# Mutational analysis of a nanobody against an Oscillatoriales protein

The target was a putative low-complexity protein from Oscillatoriales.

Target sequence: MNPTLSLTPRELLARYQAGERNFAGIRFIEPNNDPEALCGADLSGIILRGAYLPGVKLREANLTGAKMMGVYMPDADLTLADLRKAELIGATLKRACLECADLSCTLLEGVNLIGANLDGTEISNSPLAYSVLCQTNFSKMWPSPPYFYTDIYCAGSLLWETTMPDGTFIAGAEYDLRY

Starting nanobody (the binder, numbered sequentially rather than by an antibody scheme): QVQLQESGGGLVQPGGSLRLSCAASGFTSKRNFFYWVRQAPEKGLEWVSTIITNSGKTYYKDSVKGRFTVSRDNAKNTLYLQMNSLKPEDAAQYYCAKANRPVDIGNDGNLLFDYRGQGTQVTVSS

In silico complex, binder last:
Amino acid sequence: MNPTLSLTPRELLARYQAGERNFAGIRFIEPNNDPEALCGADLSGIILRGAYLPGVKLREANLTGAKMMGVYMPDADLTLADLRKAELIGATLKRACLECADLSCTLLEGVNLIGANLDGTEISNSPLAYSVLCQTNFSKMWPSPPYFYTDIYCAGSLLWETTMPDGTFIAGAEYDLRY
Amino acid sequence: QVQLQESGGGLVQPGGSLRLSCAASGFTSKRNFFYWVRQAPEKGLEWVSTIITNSGKTYYKDSVKGRFTVSRDNAKNTLYLQMNSLKPEDAAQYYCAKANRPVDIGNDGNLLFDYRGQGTQVTVSS
């Protein structure tokens, strides 16, 4: 039996500030008395591989270089978070708010972004191959027209009700086969 | 409280230089989108430049590229706009500005900021 590490957001922050980095597989204790304790926190390089964090509040957090492969974060609030160079391969970010977050140079292959909010998000140098991109609008990412055009690389990804960076709406389910 | 205070304006001859400062306080995040905008008499507000504080990435209106440089000093929470090779068309009241939702700025010319200072005047003699 693999134990599940359960803690509060405040405990995570205190242990991180004491030098701990490995929080793989954790989940937060319910009920959570301080769900916003991690907002604005410096969590650079934190290891959250496979963590179970539905609805986690990480607004404005520093997650640069975070190791988050396979993290389960549906409905997460990552507004204005700094995720540069984070590893998010296989992460679940369904309905997450990534508004104005920095995902530059992020490993994003195989992510689930169904219904995520990417308005104002920076995503340069972050391929999205083999991802689930349904009900996601990529046309309002930062920088937006008329100043700059941002494209995405999404080979092998599932597209359904997806708005592409150029504003093209893909209404029916299809896989992006552009290799 | 969020506060922005501009300084460093003045009178300069064409081809001259000025450095504007913006003291920025009351922000809790290191990831902020700050804007320099300007307004000439009887004209609308015009975007000049943007700096994103966590990454240091900068963006410029085409007409000022190569002449203006936006930067910041993290230790002082101060933003700068270095303006070189000034032209008469650069004369304006200059503001540093911020919005609660950066996504709302620049979308089809929307320049409705939640915060800006009183501005600083740049005058270029002819």

All structures and changes in binding described here were predicted by computation, and none was observed experimentally.

## 1. S55T/Y59R

The CDR2 mutant S55T/Y59R ranked worse than the starting design, which remained the template. Binder S55 had rested against target R84, while binder Y59 had hydrogen-bonded to target E122 and covered W142 and P143. The mutant could not be placed reliably, and the effects of the two mutations were not separable.

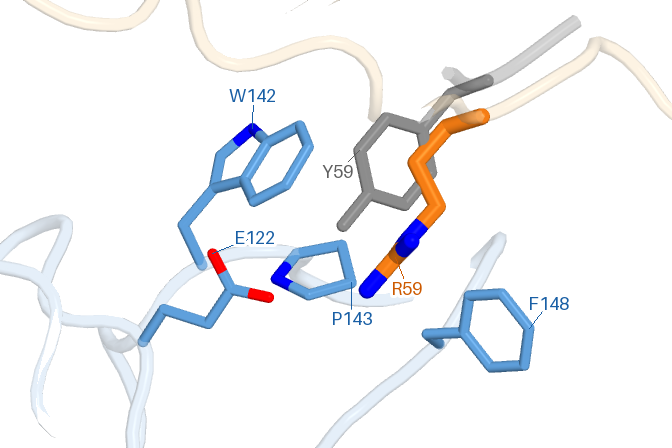
Y59R, with the old side chain in gray, the new one in orange and target E122, W142, P143 and F148 in blue. The close-ups each come from a single predicted structure, whose polar contacts are dashed; some don't hold up in repeat predictions, and the text doesn't count them.

## 2. F33V

F33V in CDR1 was predicted to destabilize the complex. The phenylalanine had lain against target W142. Although the mutant's binding mode was uncertain, valine was probably too short to replace this contact between aromatic rings.

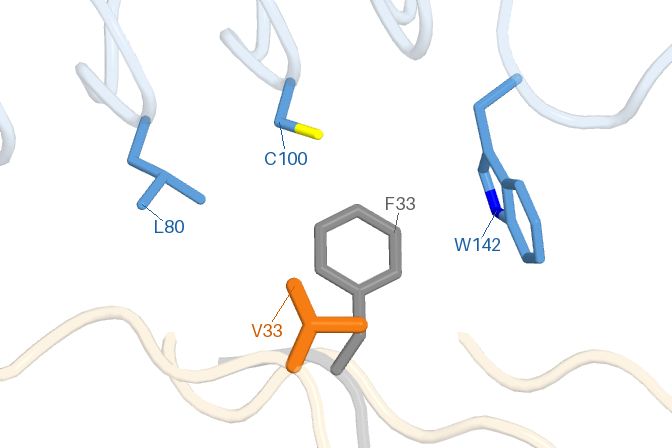
F33V beside target L80, C100 and W142.

## 3. F33L/Y35K/R101N/V103K

Computed binding went down with F33L/Y35K/R101N/V103K. In the template, F33 and Y35 met target W142, R101 formed a salt bridge with target E99, and V103 touched target D119 and G120. No dependable pose emerged, but removing either the aromatic rings or the charge pair could have contributed.

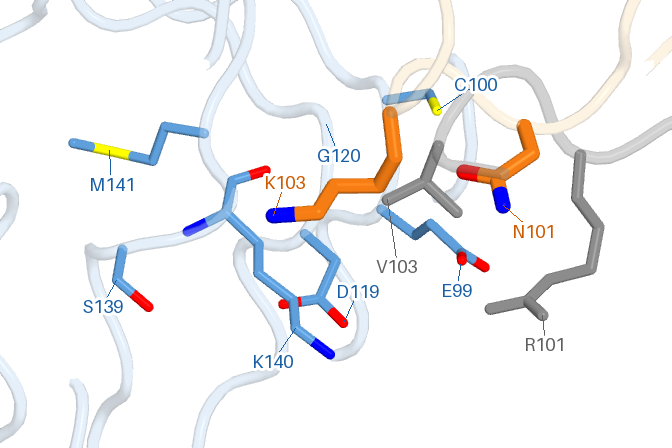
V103K and R101N, overlaid on the template's pose, near target E99, C100, D119 and G120.

## 4. S55T

On its own, S55T was predicted to be deleterious. Threonine retains the hydroxyl of serine but adds a methyl group, which may have been hard to accommodate beside target R84. The modelled complex was too uncertain to confirm such crowding.

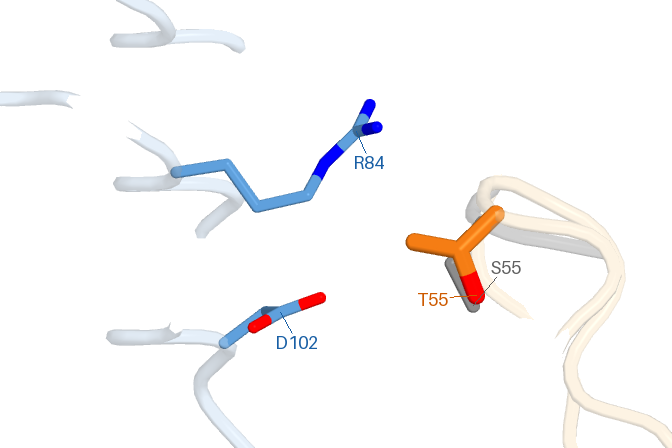
S55T beside target R84 and D102.

## 5. K30R/V103L

K30R/V103L was predicted to stabilize the complex and became the template. In CDR1, K30 had made no persistent contact, whereas R30 reached target N62 and formed a salt bridge with target D82, despite the nearby positive charge of target R84. In CDR3, position 103 exchanged packing against target D119 and G120 for a backbone hydrogen bond to target W142.

Binder N54 also gained packing against target D82 and a hydrogen bond to target D102. The longer reach and broad charged group of arginine offered a plausible explanation for the gain, although either mutation could have contributed.

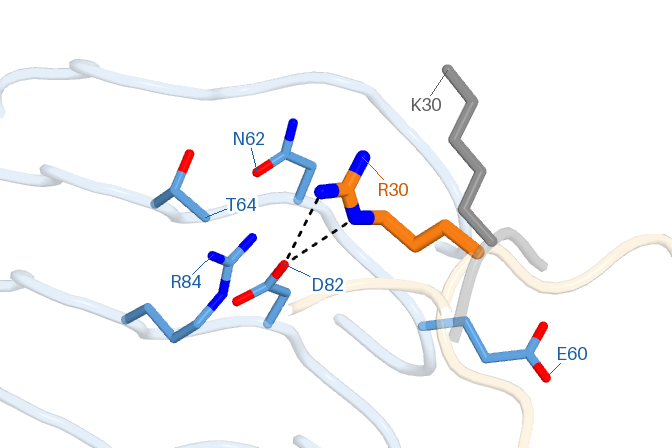
K30R among target E60, N62, D82 and R84.

## 6. R30K/L112Q

R30K/L112Q ranked worse than the new template. Restoring lysine removed the contacts with target N62 and D82, and binder N54 lost its newly acquired interactions. Binder position 112 had no lasting contact before or after, which pointed to the loss of arginine as the likelier cause.

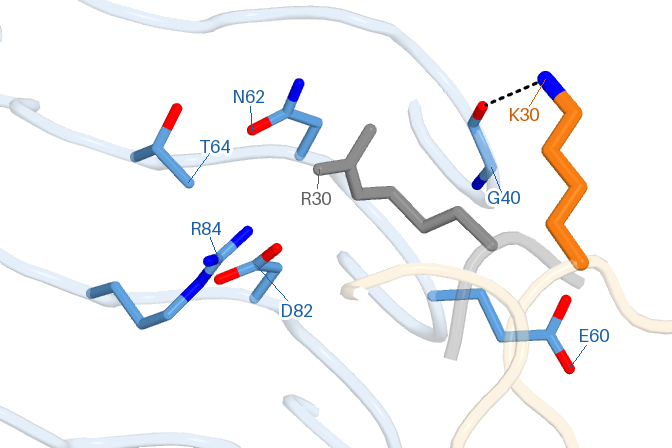
R30K near target E60, N62, D82 and R84.

## 7. R31L

Computed binding fell sharply with R31L. This CDR1 arginine had formed salt bridges with target D102 and E122, hydrogen-bonded to the backbone of target C100 and leaned on target L80. The mutant had no well-defined pose, presumably because leucine could replace neither the charge nor the side-chain hydrogen bonding at this acidic site.

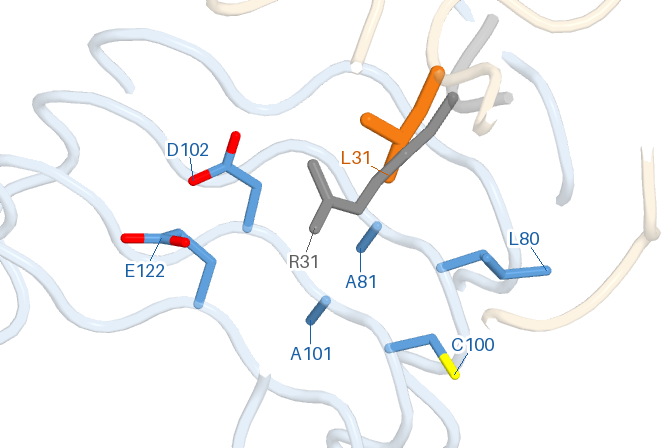
R31L with target L80, C100, D102 and E122.

## 8. R30L/T50P/P102S/I105V

R30L/T50P/P102S/I105V was predicted to be strongly deleterious. It removed the charge that paired with target D82 and altered two CDR3 residues: P102, which had touched target C100 and W142, and I105, which had touched target Y147. Binder T50 had only grazed W142, but proline there might have distorted the strand. Without a reliable structure, these possibilities remained unresolved.

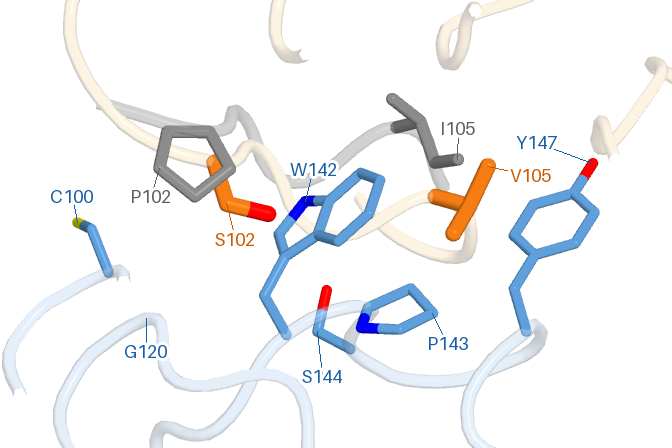
P102S and I105V, overlaid on the template's pose, near target C100, W142 and Y147.

## 9. R30K/I52D/L103V/N110D

The mutant R30K/I52D/L103V/N110D ranked far worse. It undid both mutations of mutant 5 and put a carboxylate at CDR2 position 52, where isoleucine had contacted target W142. Burying a charge against that ring would probably be costly, although the mutant's placement was uncertain. Binder N110 had made no stable contact.

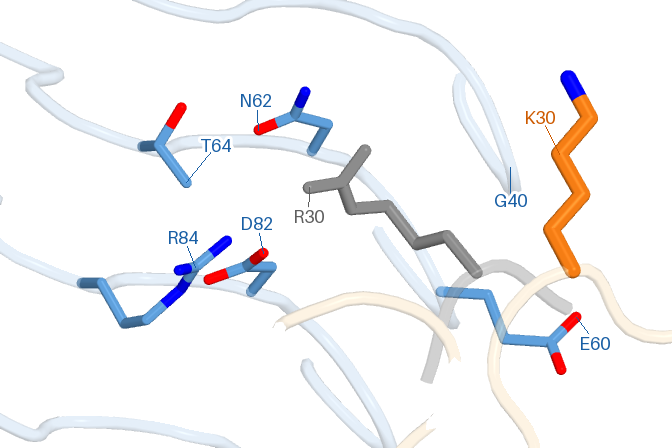
R30K beside target N62, T64, D82 and R84.

## 10. Y59V/P102E

Y59V/P102E was predicted to destabilize the complex. Binder V59 retained target W142 and reached F148, but lost the contact with target P143 and the hydrogen bond to target E122. Binder E102 also retained W142, while trading target C100 for hydrogen bonding to target S144.

Elsewhere, binder F33 gained contact with target C100, but binder N54, S55 and R101 lost packing against target D82, R84 and E99, respectively. The new interactions apparently did not offset these scattered losses.

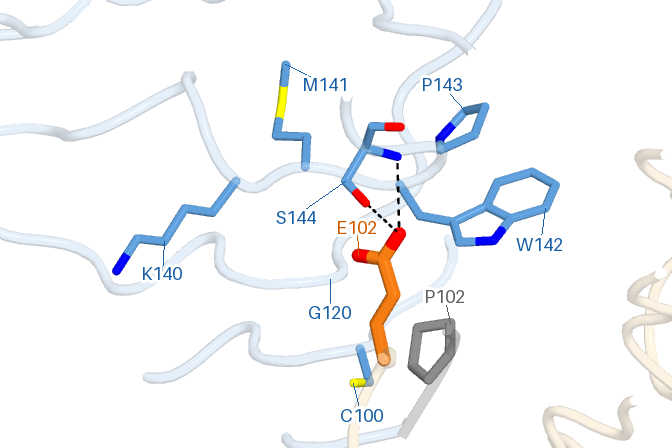
P102E with target C100, W142 and S144.

## 11. I52D/N54R/A99S/N110D

A large drop in computed binding followed I52D/N54R/A99S/N110D. Aspartate again replaced a hydrophobic neighbor of target W142, and a bulky arginine replaced binder N54, which had hydrogen-bonded to target D82, D102 and, through the backbone, R84. No convincing pose was found. Binder A99 and N110 had not consistently engaged the target, so the CDR2 mutations were the more likely causes.

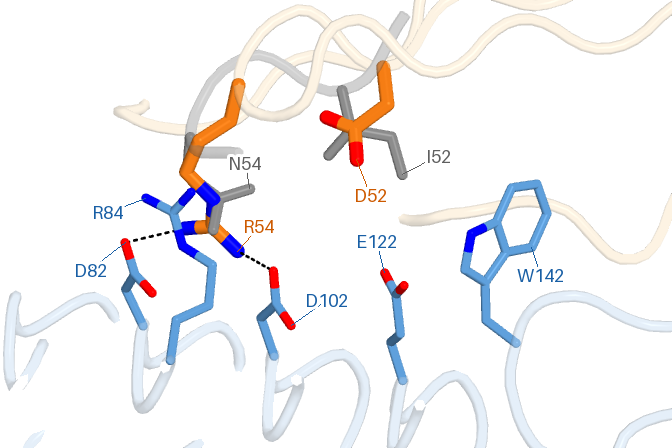
N54R and I52D near target D82, R84, D102 and W142.

## 12. R30T/R31K/I52W/R101K

R30T/R31K/I52W/R101K ranked far below the template. It replaced the arginines that paired with target D82, D102, E122 and E99, and introduced a large ring beside target W142. Lysine preserves charge but not the hydrogen-bonding geometry of arginine, and tryptophan may have been too bulky. The uncertain structure could not distinguish these explanations.

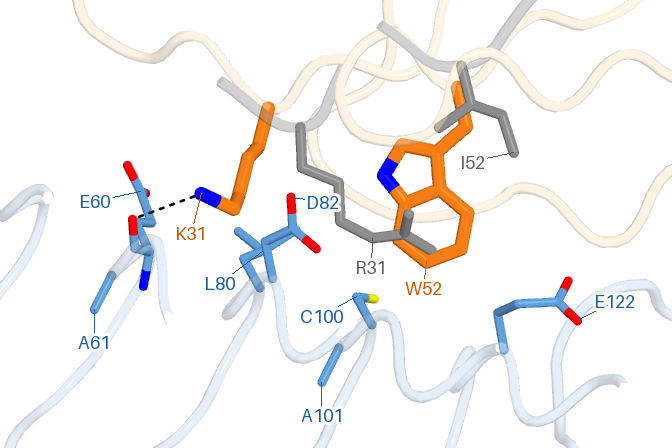
R31K and I52W with target L80, D82, C100 and E122.

## 13. I52V

I52V was predicted to be beneficial and was carried into the template. Valine contacted target W142 as isoleucine had, so the contacts did not explain the gain. A slightly smaller hydrophobic side chain may simply have fitted more easily.

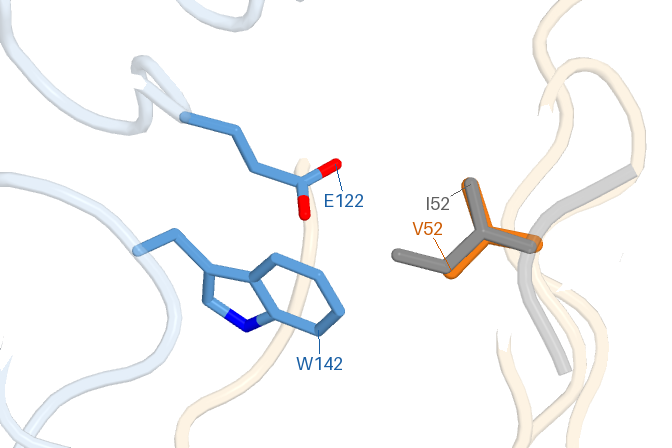
I52V beside target E122 and W142.

## 14. V52L/N54R

V52L/N54R was predicted to destabilize the complex severely. Both CDR2 side chains grew, one against target W142 and the other where asparagine had hydrogen-bonded to target D82 and D102. Crowding or lost hydrogen bonds were plausible causes, but the mutant could not be positioned with confidence.

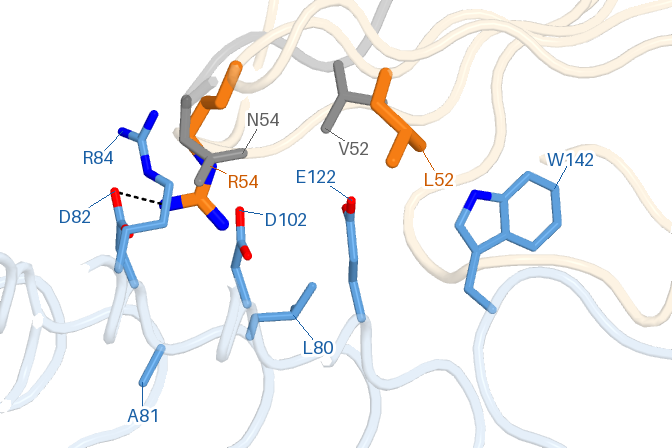
N54R and V52L near target D82, R84, D102 and W142.

## 15. S29G/Y59L/N107D/L112P

Computed binding went up with S29G/Y59L/N107D/L112P, and all four mutations entered the template. Binder L59 kept the tyrosine's contacts with target W142 and P143 and added F148, suggesting that leucine suited this hydrophobic patch. Binder W47 also gained contact with target F148, binder K57 met target W142, and binder K61 hydrogen-bonded to target Y147.

Binder G29 only brushed target E60, against which serine had packed, and CDR3 positions 107 and 112 still lacked persistent contacts. Y59L made the clearest addition to the interface, but its contribution was not isolated.

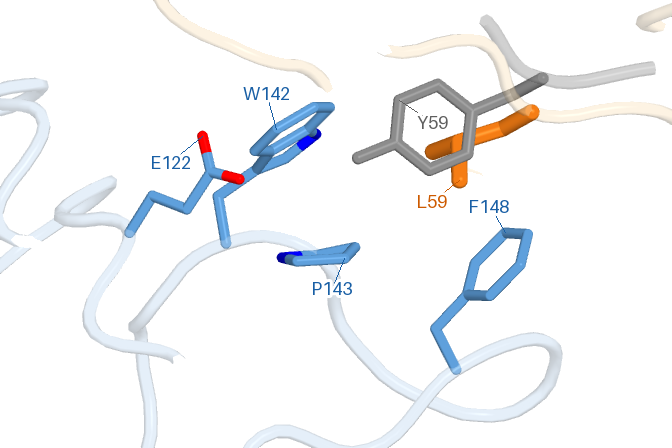
Y59L with target E122, W142, P143 and F148.

## 16. N54R

N54R alone ranked worse than the template. The arginine touched target N62 and formed a salt bridge with target D82, but the hydrogen bonds of asparagine to target D102 and R84 disappeared. Binder R30 meanwhile left N62 and D82 to pair with target E60. The new arginine thus appeared to displace a neighbor from a site that was already well served.

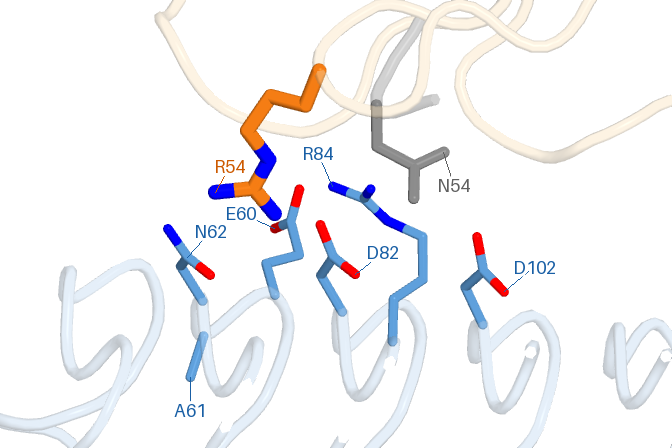
N54R among target E60, N62, D82, R84 and D102.

## 17. R31N

R31N was predicted to be highly deleterious. Short, neutral asparagine could not reproduce the salt bridges to target D102 and E122, and no trustworthy pose was obtained. Together with R31L, this suggested that the site needed a long, positively charged side chain, and that polarity alone was insufficient.

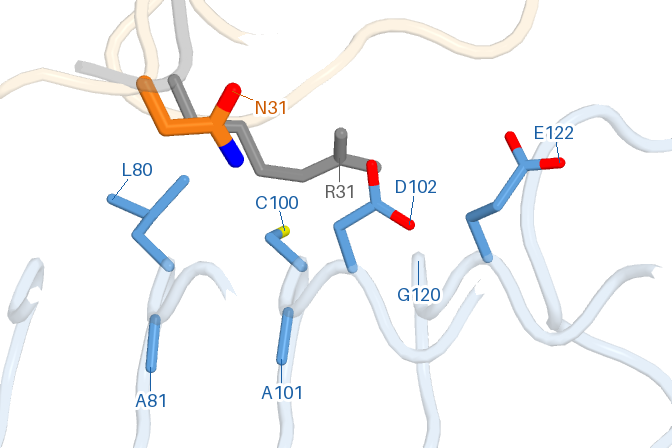
R31N beside target L80, C100, D102 and E122.

## 18. S55W/K57D

Computed binding went down steeply with S55W/K57D. Tryptophan added bulk beside target R84, where even threonine had been unfavorable. K57D reversed the charge of a residue that had paired with target E122 and lain against target W142. Crowding and repulsion were both plausible, although the bound arrangement remained unclear.

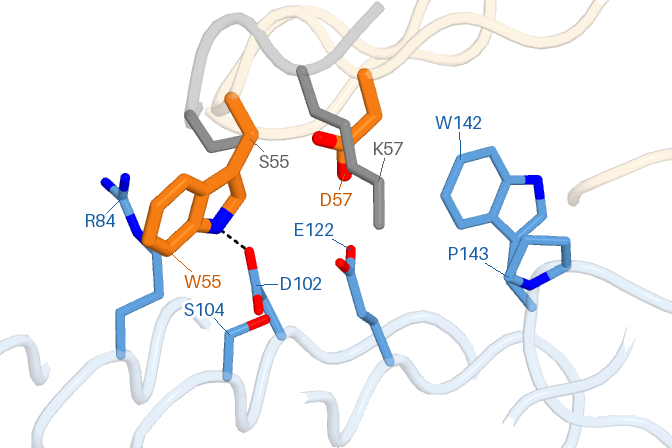
S55W and K57D near target R84, D102, E122 and W142.

## Final design and target preferences

Mutant 15 was the best design overall. It carried S29G/K30R/I52V/Y59L/V103L/N107D/L112P and ranked far better than the starting nanobody, with an interface predicted at moderate confidence.

Final sequence: QVQLQESGGGLVQPGGSLRLSCAASGFTGRRNFFYWVRQAPEKGLEWVSTIVTNSGKTLYKDSVKGRFTVSRDNAKNTLYLQMNSLKPEDAAQYYCAKANRPLDIGDDGNLPFDYRGQGTQVTVSS

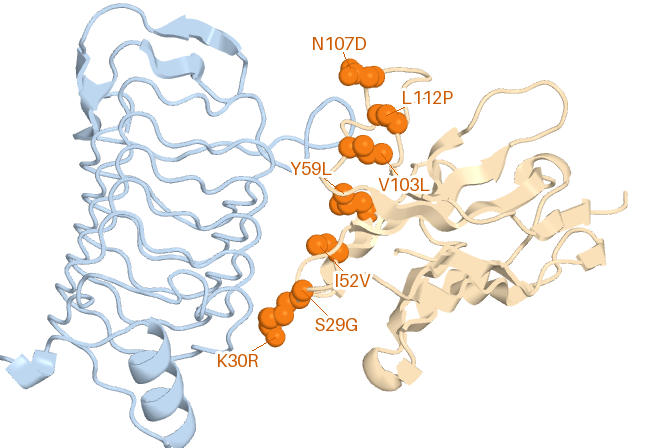
The whole final complex, with the target in pale blue, the binder in pale orange and side chains that differ from the start as orange spheres.

The predictions favored a binder that met the target's acidic residues with positive side chains: R30 at target D82, R31 at target D102 and E122, K57 at target E122 and R101 at target E99. The evidence was strongest for R31, whereas K57 and R101 were changed only alongside other residues. Within this charged region, the preferred binder residues were a compact, hydrogen-bonding asparagine at 54 and a small serine at 55.

Around target W142, P143 and F148, the predictions favored closely fitted hydrophobic groups, with an aromatic ring at binder position 33, valine at 52 and, in the best combination, leucine at 59. Binder W47, P102 and I105 extended this packing from target C100 to Y147. The changes to avoid, by the same predictions, were removing the arginine at 30 or 31, shrinking F33 and enlarging 54 or 55. On the weaker evidence of combined mutations, so were charge or bulk at 52 and an acidic residue at 57.